Scientist: The target is a tyrosine-type recombinase/integrase from Gammaproteobacteria.

Target sequence: MDFPIQEVTIDWKRLVAKRPLLLETLDEMPKYLLKPEVLELLEYETKPMHNLILDLMWTTGARISEVLAITPASFQDDGYEFGVILKTLKQGPGRPSKRSLQRSTKRYIPILERDLQKRLHSYLYMGKFRKDERIFPITRQAVSANIDRLIEQVGGEPPFKIGCHTFRHSFAVHLLLHGRPLKFVSQLLGHRSVESTEVYTNVLKFDGAHFLEGVEFH

Starting minibinder: MDAFELFQARYGDASQRITREDFELLKEIAKADDGERKRLKAKLRAQGKDIVVRIFLAYEDELDEFVDQ

Predicted structure:
Amino acid sequence: MDFPIQEVTIDWKRLVAKRPLLLETLDEMPKYLLKPEVLELLEYETKPMHNLILDLMWTTGARISEVLAITPASFQDDGYEFGVILKTLKQGPGRPSKRSLQRSTKRYIPILERDLQKRLHSYLYMGKFRKDERIFPITRQAVSANIDRLIEQVGGEPPFKIGCHTFRHSFAVHLLLHGRPLKFVSQLLGHRSVESTEVYTNVLKFDGAHFLEGVEFH
Amino acid sequence: MDAFELFQARYGDASQRITREDFELLKEIAKADDGERKRLKAKLRAQGKDIVVRIFLAYEDELDEFVDQ
């Protein structure tokens, strides 16, 4: 016997319309895109490498530095589930304790989108990468520049500057809009404290009527 | 453009409410282990610098990219 699953209906036009007031009211709220806006950007990005970079940040919540560190060895496929192990990159002259860094630097994210799985497999096959070779051998600056070009191609004036972290913020908001537990979202983001993830919950409160729909008290 | 100016240009409105000194504190918190983070955040709140704590919580991920700059 399966538990009944009720599809959550999200009014994207309504949420887009309310976003400017939320961002004006809480200016420390990270800038985020909603699913139709992300999909539009991905549709315009025809370069396979750049499309995969954006789609990975969107579907896994990865930091750009984590995506740019991905190698073929980062992907895991056990026949039941496909996913990626993300490693937080630690750089710099003041070297912290390696024991502390090693314990906090890896997390596994499932990749359930079958079309993304197929595009990743094709990309890996065509690129003939060595097991420990970076599959996206470009700089963060190159990704940022391409995002700017992509925004110009879509047209119009975006409501805020869209950068690499915008896709990660959008992932967090997307999961919370779909009712995923805050601690789970925090873990997928690689946050050391759920406190850092709490800011995203404001998207629910700011349109409370929408997210109370279907909840009966009588 | 130095790291602070780049952070402000990239992350907008709320980042304009902090000083360069605050930005160095934010990087210090980002580098700290969990215990030291909790201590530093509590100290900042006691000093009336709640805005710096809120900026850290909202932009922790961005700050990780600036820790060694």

Colleague: All the structures and binding effects we discuss are computed predictions, not measurements.

Scientist: Binder E62, in helix 5, rests against target H165 and hydrogen bonds to H169. What does E62Q do?

Colleague: Predicted affinity is lower, so the starting design remains the incumbent. The variant has no reliable pose. Glutamine keeps roughly the same shape, which suggests that the negative charge matters beside these histidines.

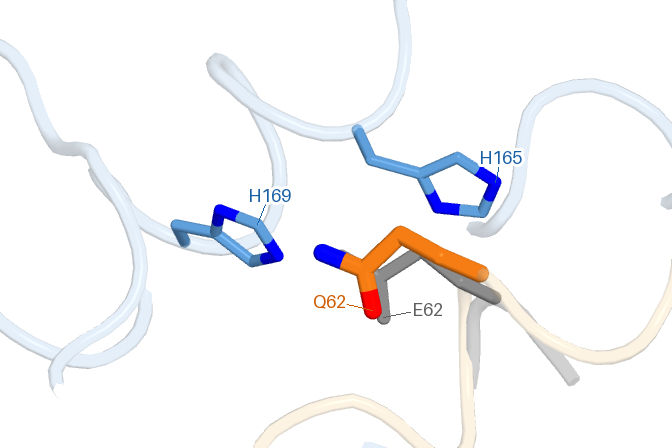
E62Q beside target H165 and H169, with the old side chain gray, the new one orange and target residues blue. These views use one predicted model apiece and draw its polar contacts as dashes; the description keeps to bonds found in a majority of the models.

Scientist: In binder helix 2, R17 forms salt bridges with target D27 and E28. How about R17H?

Colleague: That design is expected to be a stronger binder and becomes the incumbent. H17 lies against target D27 and hydrogen bonds to it. Binder Q16 also gains a hydrogen bond to D27, and I55 meets target E28. Meanwhile, binder A14 and A58 lose some packing, and D13 approaches the like-charged D27. The shorter side chain may let its neighbours fit this acidic loop better.

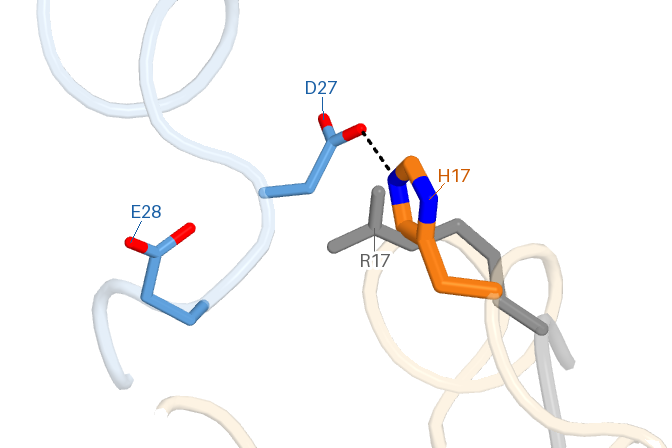
R17H with target D27 and E28.

Scientist: Besides touching target D27, binder D13 forms a salt bridge with target K31. Binder A58, in helix 5, sits against target P30 and V199. What if D13P and A58L come together?

Colleague: Predicted affinity is much lower, and neither swap is kept. The binder cannot be placed with confidence. Proline could distort helix 2, or leucine could crowd a tight spot, but their effects can't be separated.

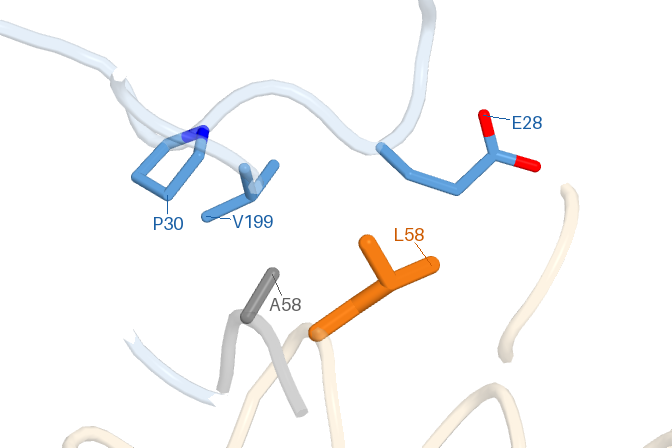
A58L with target E28, P30 and V199.

Scientist: D64, in binder helix 5, only grazes target K90. What happens with D64N?

Colleague: It is expected to be a much weaker binder, so the incumbent stays. No dependable pose emerges. Losing an acid near a basic patch may hurt, though so light a contact doesn't explain so large a drop.

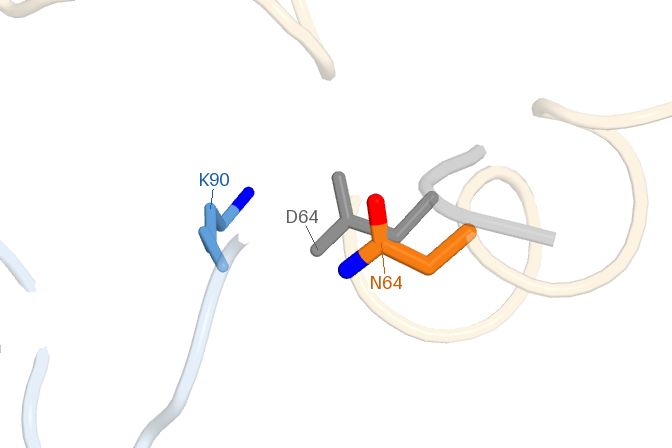
D64N with target K90.

Scientist: And A14Q, in binder helix 2, where the alanine just brushes target D27?

Colleague: Predicted affinity is far lower, and we keep alanine. The variant's placement is uncertain. Perhaps glutamine needs more room than this position offers, but the contacts don't establish that.

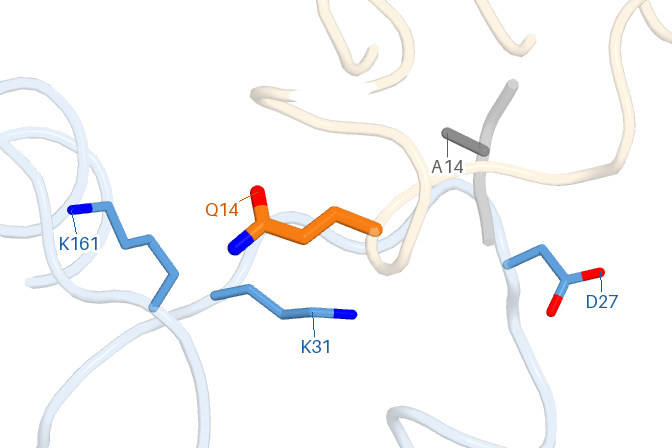
A14Q laid onto the earlier design's pose, with target D27, K31 and K161.

Scientist: Binder D34, in helix 4, makes a salt bridge with target R192. How does D34H fare?

Colleague: This design is expected to be a weaker binder and is dropped. H34 finds no lasting contact with the target, the pose shifts, and binder D13 moves away from target D27. The acid probably helps anchor helix 4 to the arginine, which a mostly neutral histidine would do poorly.

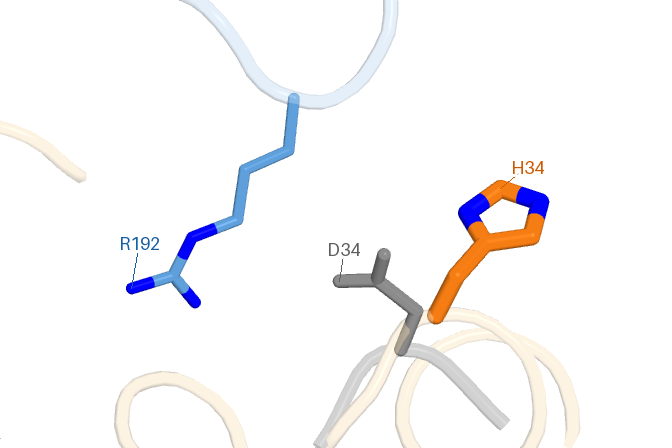
D34H with target R192.

Scientist: The binder's own K31, in helix 3, skims target G92, while K41, in helix 4, forms a salt bridge with target E195. What about K31R with K41R?

Colleague: The pair gives lower predicted affinity, so the incumbent holds. R41 keeps the bridge, and R31 has no consistent partner. The pose shifts, bringing binder R10 near the like-charged target R140. Binder Y59 loses its hydrogen bond to the backbone of target M29, and D13 leaves target D27. That rearrangement may be the cost, though I can't assign it to either swap.

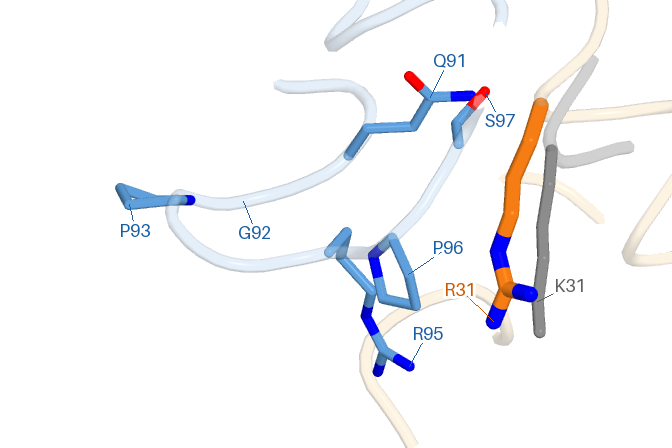
Binder K31R with target Q91, G92, P93, R95, P96 and S97.

Scientist: In binder helix 5, D61 presses against target R63 and forms salt bridges with R63 and R168, while D64 lightly touches target K90. How does a design with D61Q and D64W do?

Colleague: It is expected to be a much weaker binder, so both aspartates stay. Its position on the target is too uncertain to show new contacts. Glutamine lacks the charge to pair with the two arginines, and tryptophan replaces another acid with a bulky ring. Either swap, or both, could cause the drop.

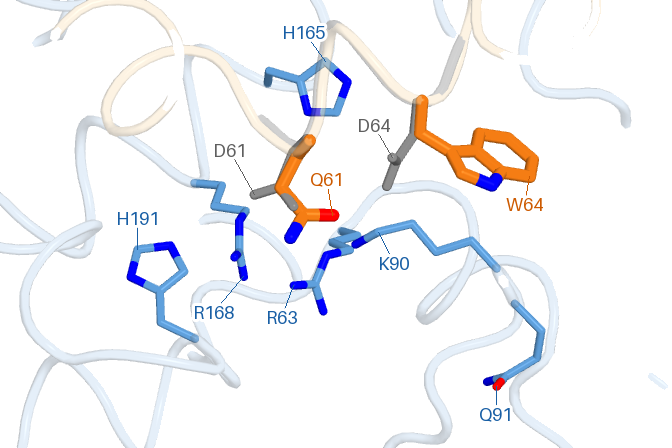
D61Q and D64W laid onto the earlier design's pose, with target R63, K90, Q91, H165, R168 and H191.

Scientist: Back at binder D13, which touches target D27 and bridges to target K31, what does D13S do alone?

Colleague: Predicted affinity is about the same, and D13 stays. Serine only lightly contacts those two residues, while binder E65 gains a hydrogen bond to target H165. Losing both an attraction and a repulsion may even out. It also suggests that the drop with D13P and A58L involves more than losing the aspartate.

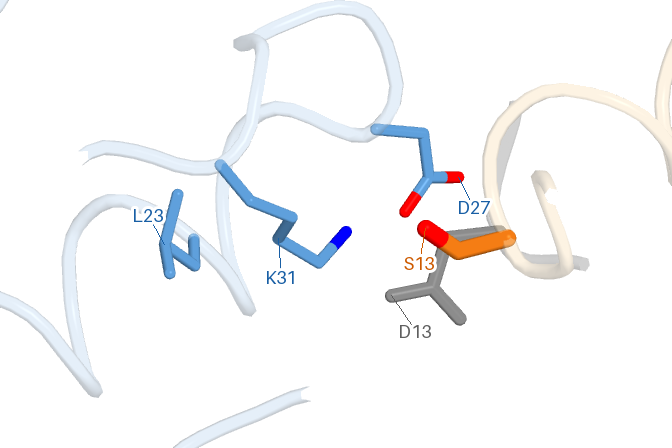
D13S with target L23, D27 and K31.

Scientist: Binder K38, in helix 4, has no stable contact with the target. What comes of reversing its charge with K38E?

Colleague: Predicted affinity is higher, making this the incumbent. E38 sits near target E195, another acid, and binder D13 stops packing against target D27. Those contacts don't explain the gain. One possibility is a better charge balance within the very basic helix 4.

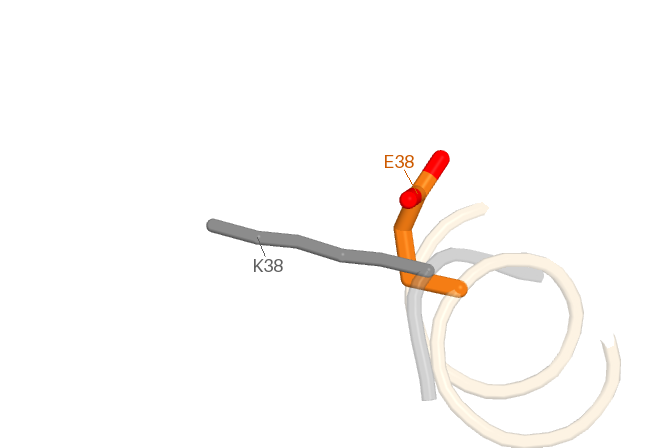
K38E, with no target residue close enough to be drawn.

Scientist: Binder G12, in helix 2, has no regular target partner, and K41 still bridges to target E195. What about G12P plus K41L?

Colleague: The design is expected to be a stronger binder, and both swaps carry forward. Neither new residue holds a target contact. Binder R10 now meets target K161, D13 packs against target D27 again, and R54 loses its packing on target E28. Binder E38 is also no longer close to target E195. Relief of that repulsion could help, as could proline stiffening the backbone, but neither swap can take the credit alone.

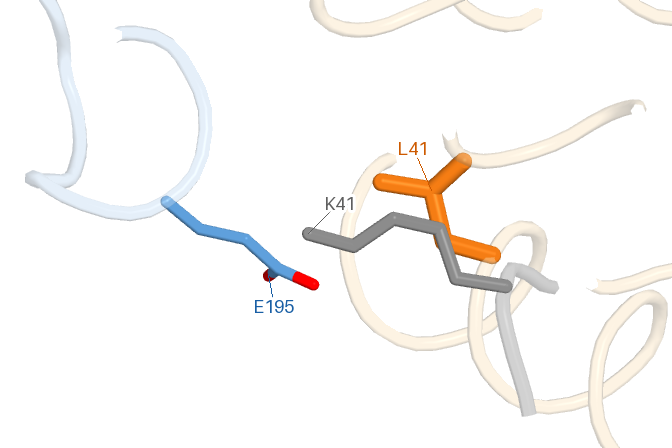
K41L with target E195.

Scientist: I51, in binder helix 5, makes only glancing contact with target E28. How does I51Y do?

Colleague: Its predicted affinity is much lower, so isoleucine stays. The tyrosine packs against target D27 and hydrogen bonds to it, and binder R54 and A58 gain packing too. However, binder R10 leaves target K161, and D13 leaves D27. The ring may disturb the fit around this loop, though the contacts don't account for the size of the loss.

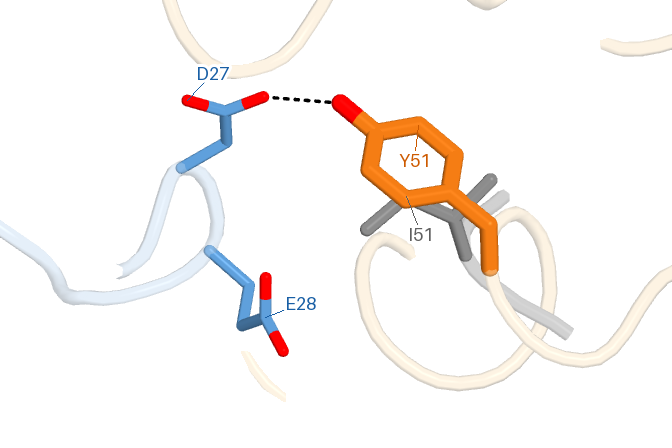
I51Y with target D27 and E28.

Scientist: A32, in a binder loop, makes a backbone hydrogen bond to target R192. What follows from A32D?

Colleague: Predicted affinity is essentially unchanged, and the incumbent stands. D32 loses that bond and just reaches target S97, R99 and R103. Binder A58 gains contact with target V199, while R10 loses target K161. Weak attraction to the arginines may help offset the losses.

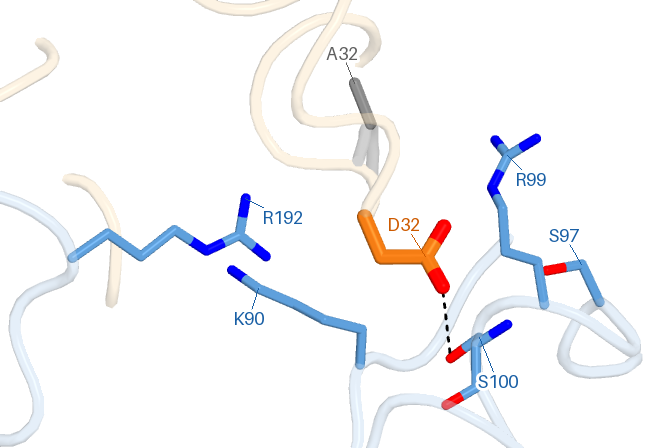
A32D with target K90, S97, R99, S100 and R192.

Scientist: Binder D61 now lies against target R63 and H165, with salt bridges to R63 and R168. What does D61N change?

Colleague: It is expected to be a weaker binder, so we retain aspartate. N61 still packs against R63 and H165, with a hydrogen bond to the first and a backbone hydrogen bond to the second, but the salt bridges are gone. Elsewhere, binder I51 gains packing on target E28 and R10 loses target K161. With the shape preserved, the missing charge is the likely cause, which also fits the design containing D61Q.

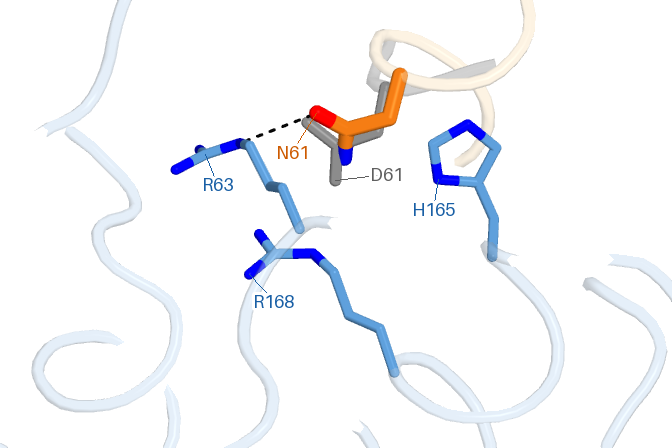
D61N with target R63, H165 and R168.

Scientist: In binder helix 4, R37 leans on target R192 despite their like charges. In helix 5, R54 forms a salt bridge with target E28. What about R37V with R54I?

Colleague: Predicted affinity is far lower, and both arginines stay. There is no trustworthy pose to inspect. Losing the bridge or R37's packing may outweigh any relief from repulsion, but either swap could be responsible.

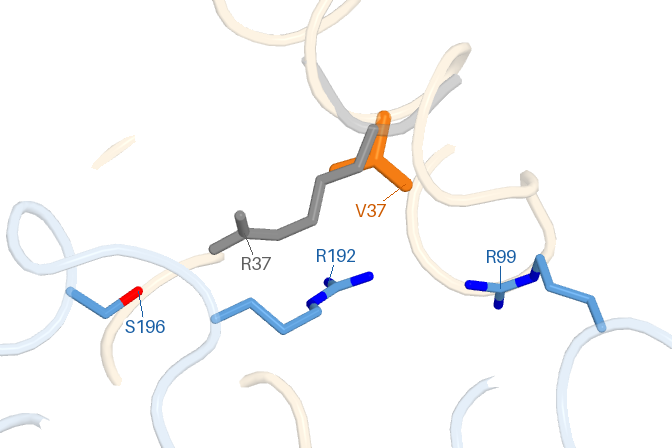
R37V with target R99, R192 and S196.

Scientist: In binder helix 5, L57 rests on target E195 and S196, while F66 has no persistent target contact. How do L57Y and F66Y fare together?

Colleague: This design is expected to be a stronger binder and takes over as the incumbent. Y57 keeps the same partners, and Y66 still has none. Binder R37 gains a hydrogen bond to target S193 and A58 packs against target V199, while binder R45 loses a salt bridge to target E195. A ring with a polar tip may suit the polar surface facing position 57, though the swaps' contributions aren't separated.

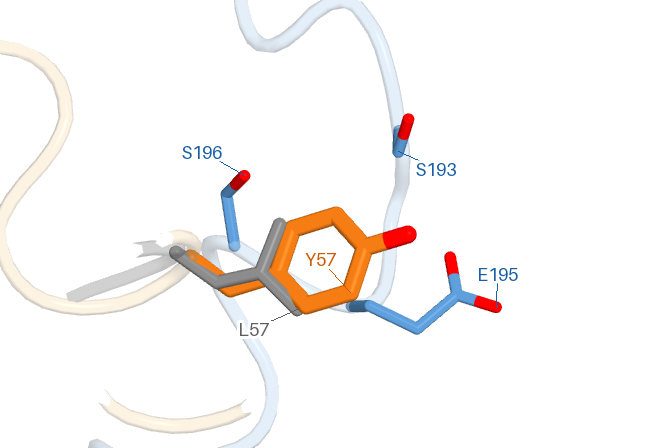
L57Y with target S193, E195 and S196.

Scientist: Which design is best overall?

Colleague: This incumbent, which carries G12P, R17H, K38E, K41L, L57Y and F66Y. Its predicted affinity is much higher than the starting design's, and its interface is modelled with confidence.

Final sequence: MDAFELFQARYPDASQHITREDFELLKEIAKADDGERERLLAKLRAQGKDIVVRIFYAYEDELDEYVDQ

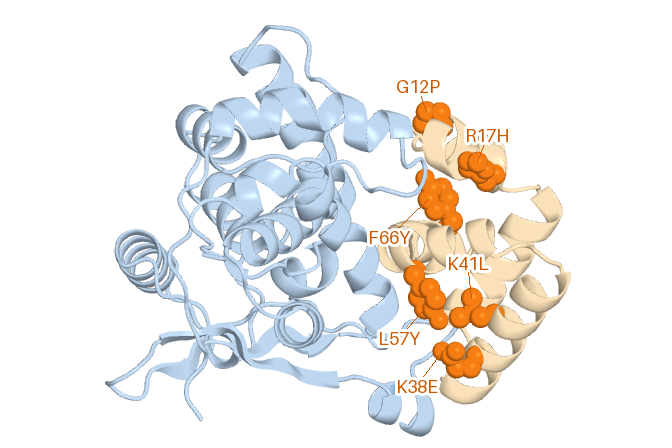
The final complex, with the target pale blue, the binder pale orange and side chains that differ from the start as orange spheres.

Scientist: So what does this target want from a binder?

Colleague: The predictions favor acids on binder helix 5: D61 facing target R63 and R168, E62 at target H165 and H169, and D64 at target K90. Binder E65 also pairs with target R140, though no swap tests it. On helix 4, they favor the acid D34 opposite target R192.

At the target's acidic D27 and E28, they favor histidine over arginine at binder position 17, with Q16 and R54 supplying further polar contacts. Binder I55, A58 and Y59 pack along target E28 and P30, and Y57, favored together with Y66, covers target E195 and S196.

They argue against neutralizing binder positions 34, 61, 62 or 64, putting bulkier residues at 14 or 51, replacing R37 and R54 together with hydrophobic residues, and combining D13P with A58L or K31R with K41R.